# Designing a minibinder for an XRE family regulator

The starting design is an 80-residue helical minibinder that lays its first helix against the target, with its third helix alongside. The target is a putative XRE family transcriptional regulator from Eubacteriales, possibly just one domain of it.

Starting design: SLFEFSDAVEDVFSNLEYFIEKNLPGISDRDVERIFERVTERLVRRARRAGLGEAHIRAAREIGQEILRELLEERRRARQ

Target: MSVGKSIAKLRKQKKWTQSKLAKETGLSRGYIASIEQGRRHPALKTLTIIAEKLGVEMRELIRGGDHLD

Predicted starting complex, target first:
């Protein structure tokens, strides 16, 4: 699973919209949408912020959050 | 649920935003507004036909207006 799809999955598990994640991270909603759709690859510092606000470790974003069902 | 509806609406407008940027770069801001108005009213009409209430309808309008505002601001800055 791509990083963008992992972000979308984890965000939806928190019942957060893209706008809510954008507000929490200080990133633009359009940038969040582009990351989730795989149109842009976020830098490491961006992934760190997103992981922090989603309450997950970086490895959950990178491995696609698939380690548990 | 209201969340699932709001998430779907946000996806519609984010895809519309991308479509305009990619395929219609010369379109006027007024025409962008008209497109957003048409899509918003279509979503509202569909929500009403599905029996959804005022919370869902308000969400569709607010999300549409927020994304429109962001897009128009980005377009204004790009002309600087």

Along the binder's helix 1, F3, D7 and E10 meet the target stretch from R11 to S19, while N15 reaches target Q37 and Y18 rests on target R39. Binder S14 and E17, with I67 and E70 from helix 3, gather around target R29.

All structures and binding effects here are computed, and none comes from an experiment. Each mutant is made from the best design so far and compared with it, and edits always refer to binder residues.

## 1. F3Y + S14Y

Q: F3 packs against target K12, K15, W16 and T17, and S14 hydrogen-bonds to target R29. What happens with F3Y + S14Y?

A: The mutant is a poorer predicted binder, and the starting design stays. No reliable pose emerges. The added hydroxyl at position 3 or the much larger side chain at 14 may fit badly, but the two cannot be separated.

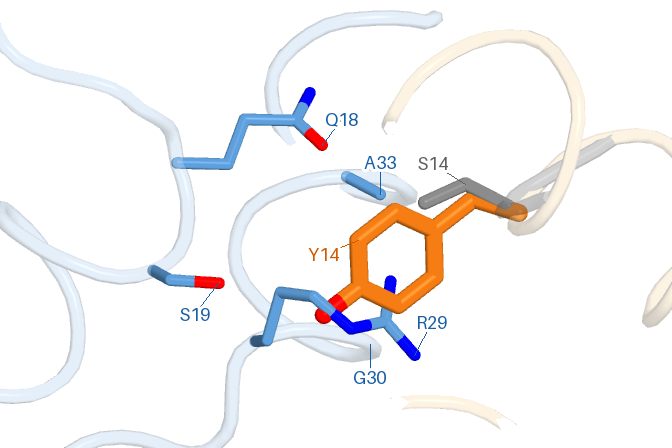
S14Y, laid onto the earlier pose near target Q18, R29 and A33, with the old side chain gray, the new one orange and target residues blue. Only one of the repeated predictions is pictured each time, with dashes for its possible hydrogen bonds; a bond that most other predictions lack is treated as absent in the text.

## 2. D11E + Y18F + E70A

Q: D11 grazes target Q37, Y18 lies against target R39, and E70 forms a salt bridge with target R29. How does D11E + Y18F + E70A fare?

A: Predicted affinity is lower, so the edits are dropped. The binder's placement becomes uncertain. Alanine cannot make the salt bridge, which is a plausible cause, though either other edit could contribute.

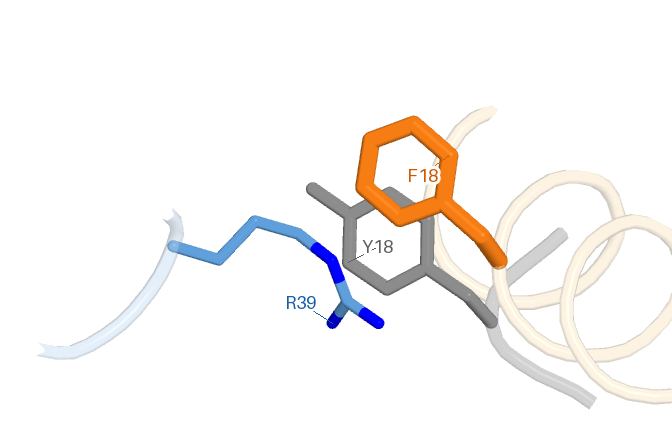
Y18F beside target R39.

## 3. E10Q

Q: E10 hydrogen-bonds to the backbone of target Q18 and S19 and to the S19 side chain, and packs against target Q18 and R29. What does E10Q do?

A: The modelled interface deteriorates, and E10 stays. No dependable pose is found. Glutamine has nearly the same shape, so the site probably needs the carboxylate, whose charged oxygens can both accept hydrogen bonds from backbone NH groups.

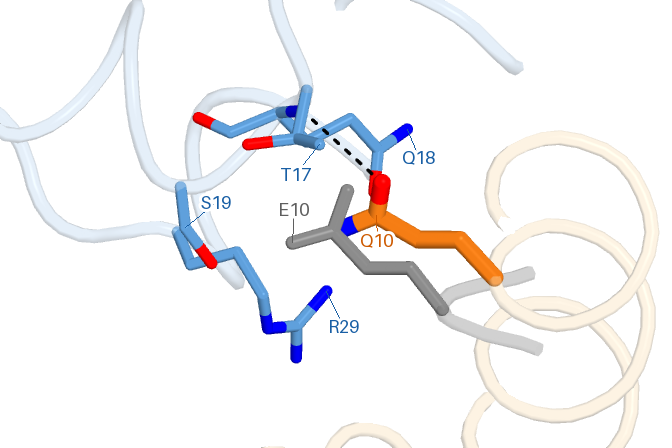
E10Q among target T17, Q18, S19 and R29.

## 4. S14D + E66D

Q: S14 hydrogen-bonds to target R29, while E66 on helix 3 has no steady contact with the target. What follows from S14D + E66D?

A: The pair is expected to enhance affinity, and both edits are carried forward. D14 forms salt bridges with target R29 and R39 and packs against target A33, although binder N15 loses its hydrogen bond to target Q37. D66 remains out of contact. An acid between two arginines is the likely explanation, but neither edit is tested alone.

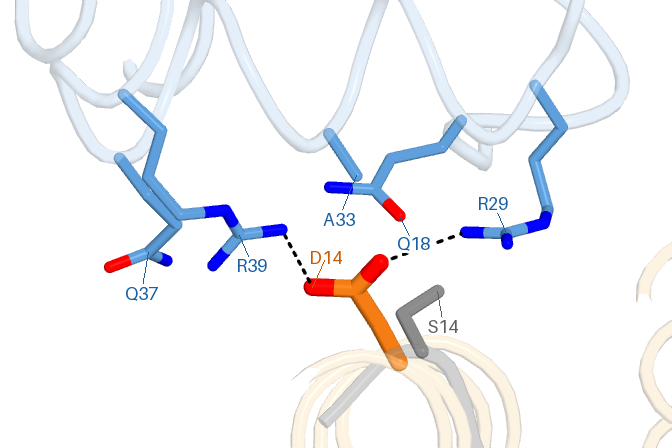
S14D with target Q18, R29, A33, Q37 and R39.

## 5. V9A

Q: V9 sits in helix 1 without any lasting target contact. What is the effect of V9A?

A: The predicted effect is positive, and A9 is kept. It makes no steady contact either, so the contacts do not explain the gain. Alanine favors helices more than valine does, which might steady the binding helix.

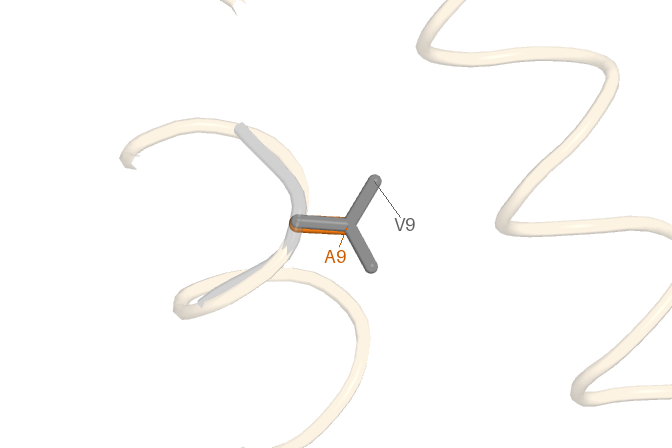
V9A, with no target residue close enough to draw.

## 6. F3M

Q: The ring of F3 rests against target K12, K15, W16 and T17. How does F3M compare?

A: This is a far poorer predicted binder, so F3 stays. The mutant cannot be placed with confidence. Methionine is hydrophobic but flexible, and it may be unable to replace a flat, rigid ring against this patch.

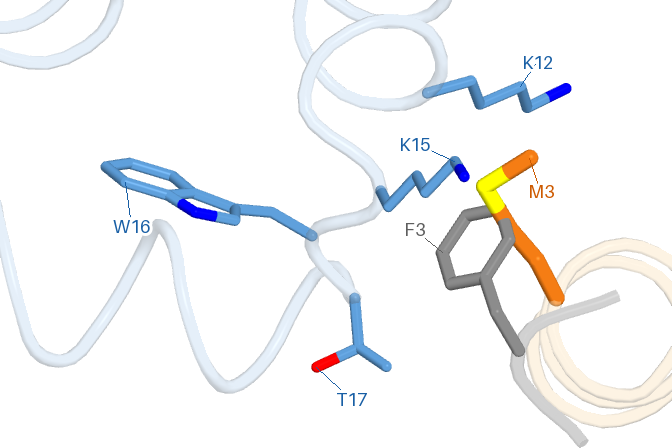
F3M beside target K12, K15, W16 and T17.

## 7. E17Q + I67V + E70A

Q: E17 and E70 form salt bridges with target R29, and I67 and E70 pack against it. What comes of E17Q + I67V + E70A?

A: Predicted affinity is much lower, and the mutant is set aside. Its pose is unresolved. Removing two negative charges and trimming the packing may leave target R29 with too little support, though no single edit can be blamed.

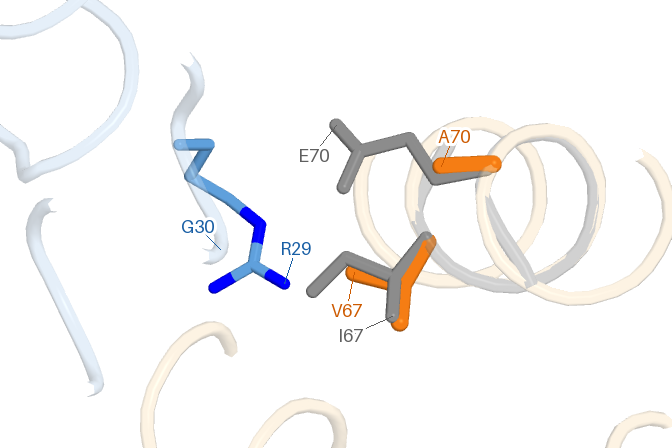
E70A and I67V, laid onto the earlier pose near target R29 and G30.

## 8. E17Q

Q: E17 pairs with target R29 through a salt bridge. What does E17Q do by itself?

A: The modelled interface improves, and Q17 is carried forward. It hydrogen-bonds to target R29, and binder D14 now also packs against that arginine. With D14 and E70 already supplying charge, a neutral partner may ease repulsion among the acids. The loss in mutant 7 therefore probably involves the helix 3 edits.

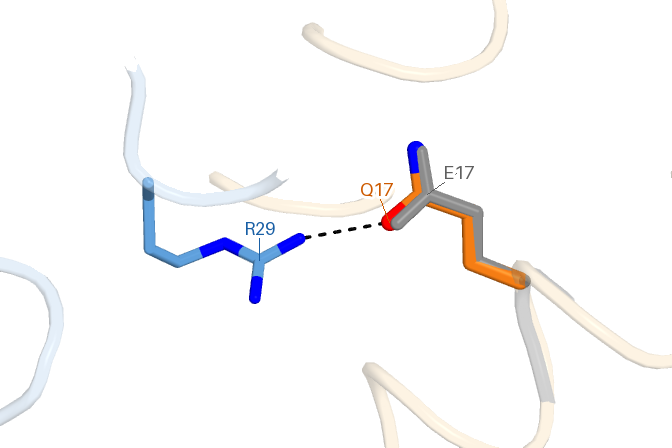
E17Q next to target R29.

## 9. D7L + E10R + Q17K

Q: D7 forms salt bridges with target R11 and K12. E10 packs against target T17 and Q18 and hydrogen-bonds to target Q18 and S19, while Q17 hydrogen-bonds to target R29. What happens with D7L + E10R + Q17K?

A: These edits are expected to reduce affinity sharply, and none is kept. No trustworthy arrangement is found. Together they remove two acids and bring two positive charges toward a basic surface, so lost bonds and repulsion probably both contribute.

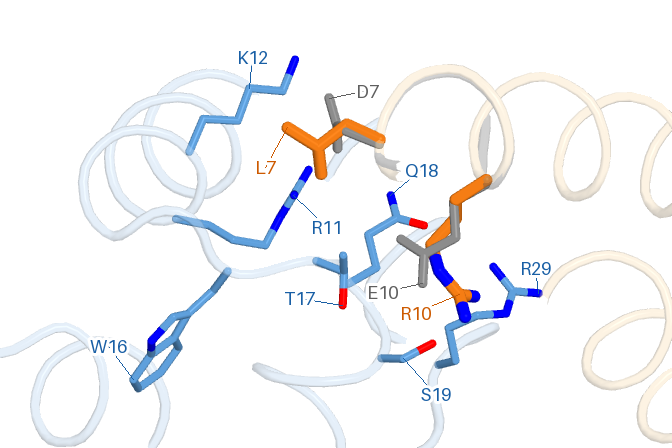
E10R and D7L, laid onto the earlier pose near target R11, K12, Q18, S19 and R29.

## 10. F3L + S6N

Q: F3 covers target K12, K15, W16 and T17, and S6 only brushes target T17. How does F3L + S6N fare?

A: The predicted effect is strongly negative, leaving the best design so far unchanged. The binding position is uncertain. Like methionine, leucine may be a poor substitute for the ring, although S6N could share the responsibility.

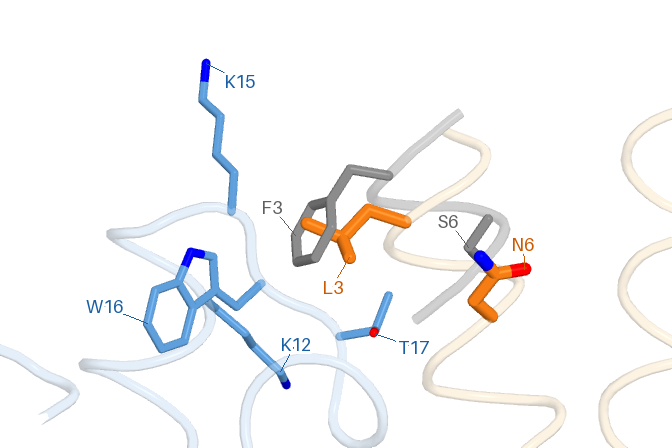
F3L and S6N near target K12, K15, W16 and T17.

## 11. E70R

Q: E70 both packs against target R29 and forms a salt bridge with it. What is the result of E70R?

A: The modelled interface deteriorates greatly, so E70 stays. There is no convincing pose. Reversing the charge probably turns attraction to target R29 into repulsion, and the result fits the losses in both mutants containing E70A.

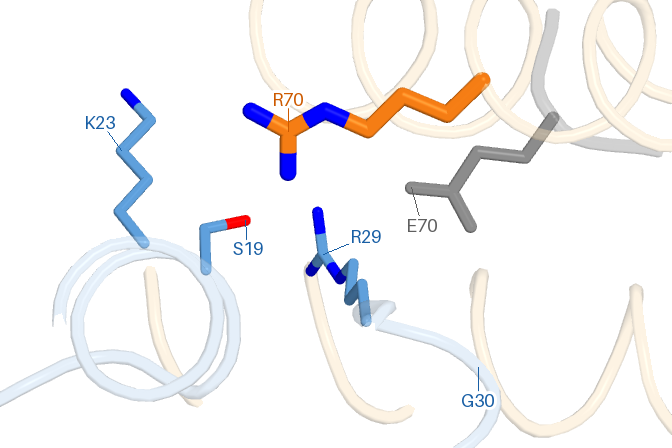
E70R near target S19, K23, R29 and G30.

## 12. D7S + D14Y + E70K

Q: D7 forms salt bridges with target R11 and K12, D14 with target R29 and R39, and E70 with target R29. What does D7S + D14Y + E70K do?

A: Predicted affinity is far lower, and all three acids stay. The mutant has no well-defined placement. None of the replacements can form a salt bridge with a basic residue, which likely explains the loss, though their individual shares are unknown.

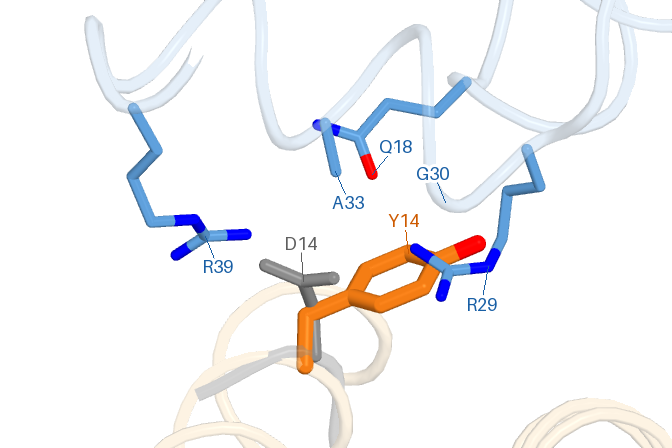
D14Y, laid onto the earlier pose near target Q18, R29, A33 and R39.

## 13. F3W + Y18D + E70Q

Q: F3 lies on target K12, K15, W16 and T17, and Y18 on target R39, while E70 pairs with target R29. How does F3W + Y18D + E70Q compare?

A: The mutant is a much poorer predicted binder and is discarded. Its pose cannot be trusted. A bulkier ring at position 3, a missing ring at 18 and a lost charge at 70 are all possible causes.

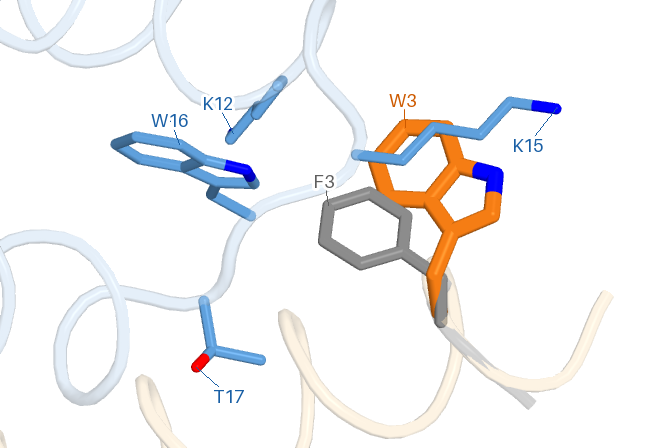
F3W beside target K12, K15, W16 and T17.

## 14. N15K + N23R + I57V

Q: N15 now makes only glancing contact with target R39, and neither N23 nor I57 steadily touches the target. What comes of N15K + N23R + I57V?

A: Predicted affinity is higher, and all three edits are carried forward. K15 just grazes target Q37 and R39, while R23 and V57 make no lasting contact. These contacts do not account for the gain, and no single edit can take the credit.

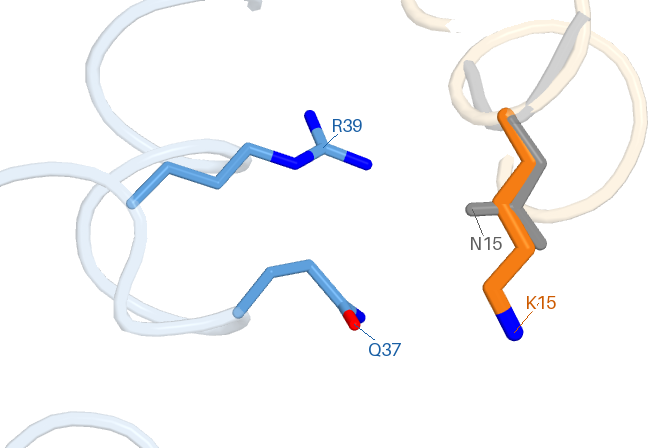
N15K near target Q37 and R39.

## 15. F3D

Q: F3 packs against target K12, K15, W16 and T17, a patch that includes two lysines. What happens with F3D?

A: The edit is expected to reduce affinity greatly, so F3 remains. No reliable pose is obtained. Despite the lysines' charge, this patch seems to need a broad nonpolar face, which a short acid cannot offer.

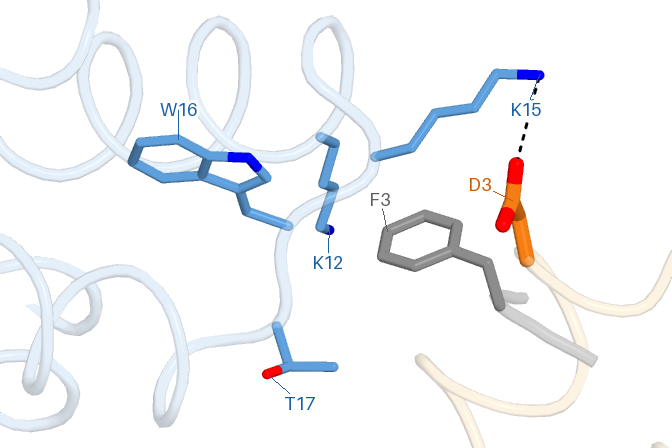
F3D beside target K12, K15, W16 and T17.

## 16. D7F

Q: D7 makes salt bridges with target R11 and K12. What is the effect of D7F?

A: The predicted effect is strongly negative, and D7 is retained. The binder's position is left in doubt. Phenylalanine adds bulk and cannot pair with either charge. Together with the mutants containing D7L and D7S, this suggests that the position needs its acid.

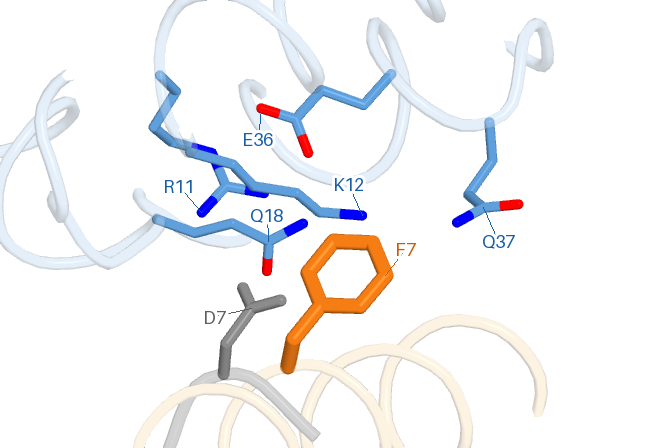
D7F near target R11, K12, Q18, E36 and Q37.

## 17. Q65R

Q: Q65 lies on helix 3 with no steady target contact. What does Q65R do?

A: Predicted affinity is about the same, and Q65 stays. R65 does not engage the target either, so its charge is probably too far from the interface to matter.

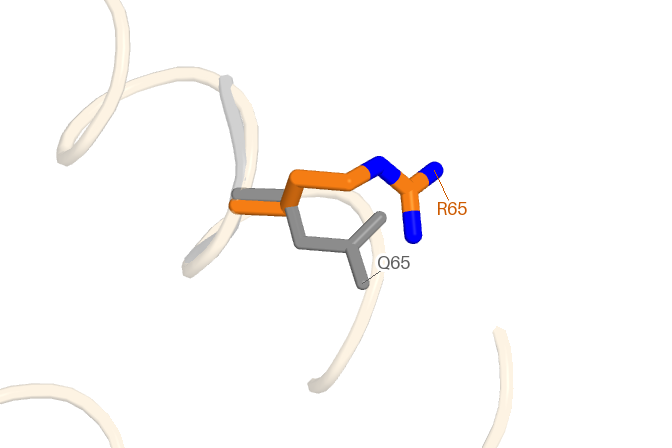
Q65R, with no target residue close enough to draw.

## What this target wants from a binder

The best design overall is mutant 14, which carries V9A + S14D + N15K + E17Q + N23R + I57V + E66D. It is a far better predicted binder than the starting design, and its interface is modelled with confidence.

Final design: SLFEFSDAAEDVFDKLQYFIEKRLPGISDRDVERIFERVTERLVRRARRAGLGEAHVRAAREIGQDILRELLEERRRARQ

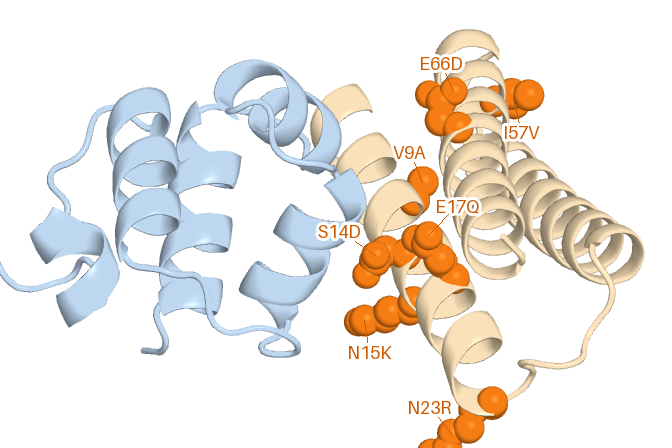
The whole final complex, with the target pale blue, the binder pale orange and the side chains that differ from the start shown as orange spheres.

The predictions favor acids at specific sites on this basic surface. Binder D7 pairs with target R11 and K12, E10 hydrogen-bonds to target Q18 and S19, D14 bridges target R29 and R39, and E70 meets target R29 from helix 3. More negative charge is not always favored, since neutral glutamine does better than glutamate at position 17 when D14 and E70 are present.

They also favor phenylalanine at binder position 3, against target K12, K15, W16 and T17. Binder Y18 and I67 pack on target R39 and R29 respectively, though neither is edited alone. Away from the contacts, alanine is preferred to valine at position 9.

The changes to avoid, by these predictions, are replacing the binder's F3 ring, removing or reversing the charge at positions 7, 10 or 70, and probably putting a bulky aromatic at 14.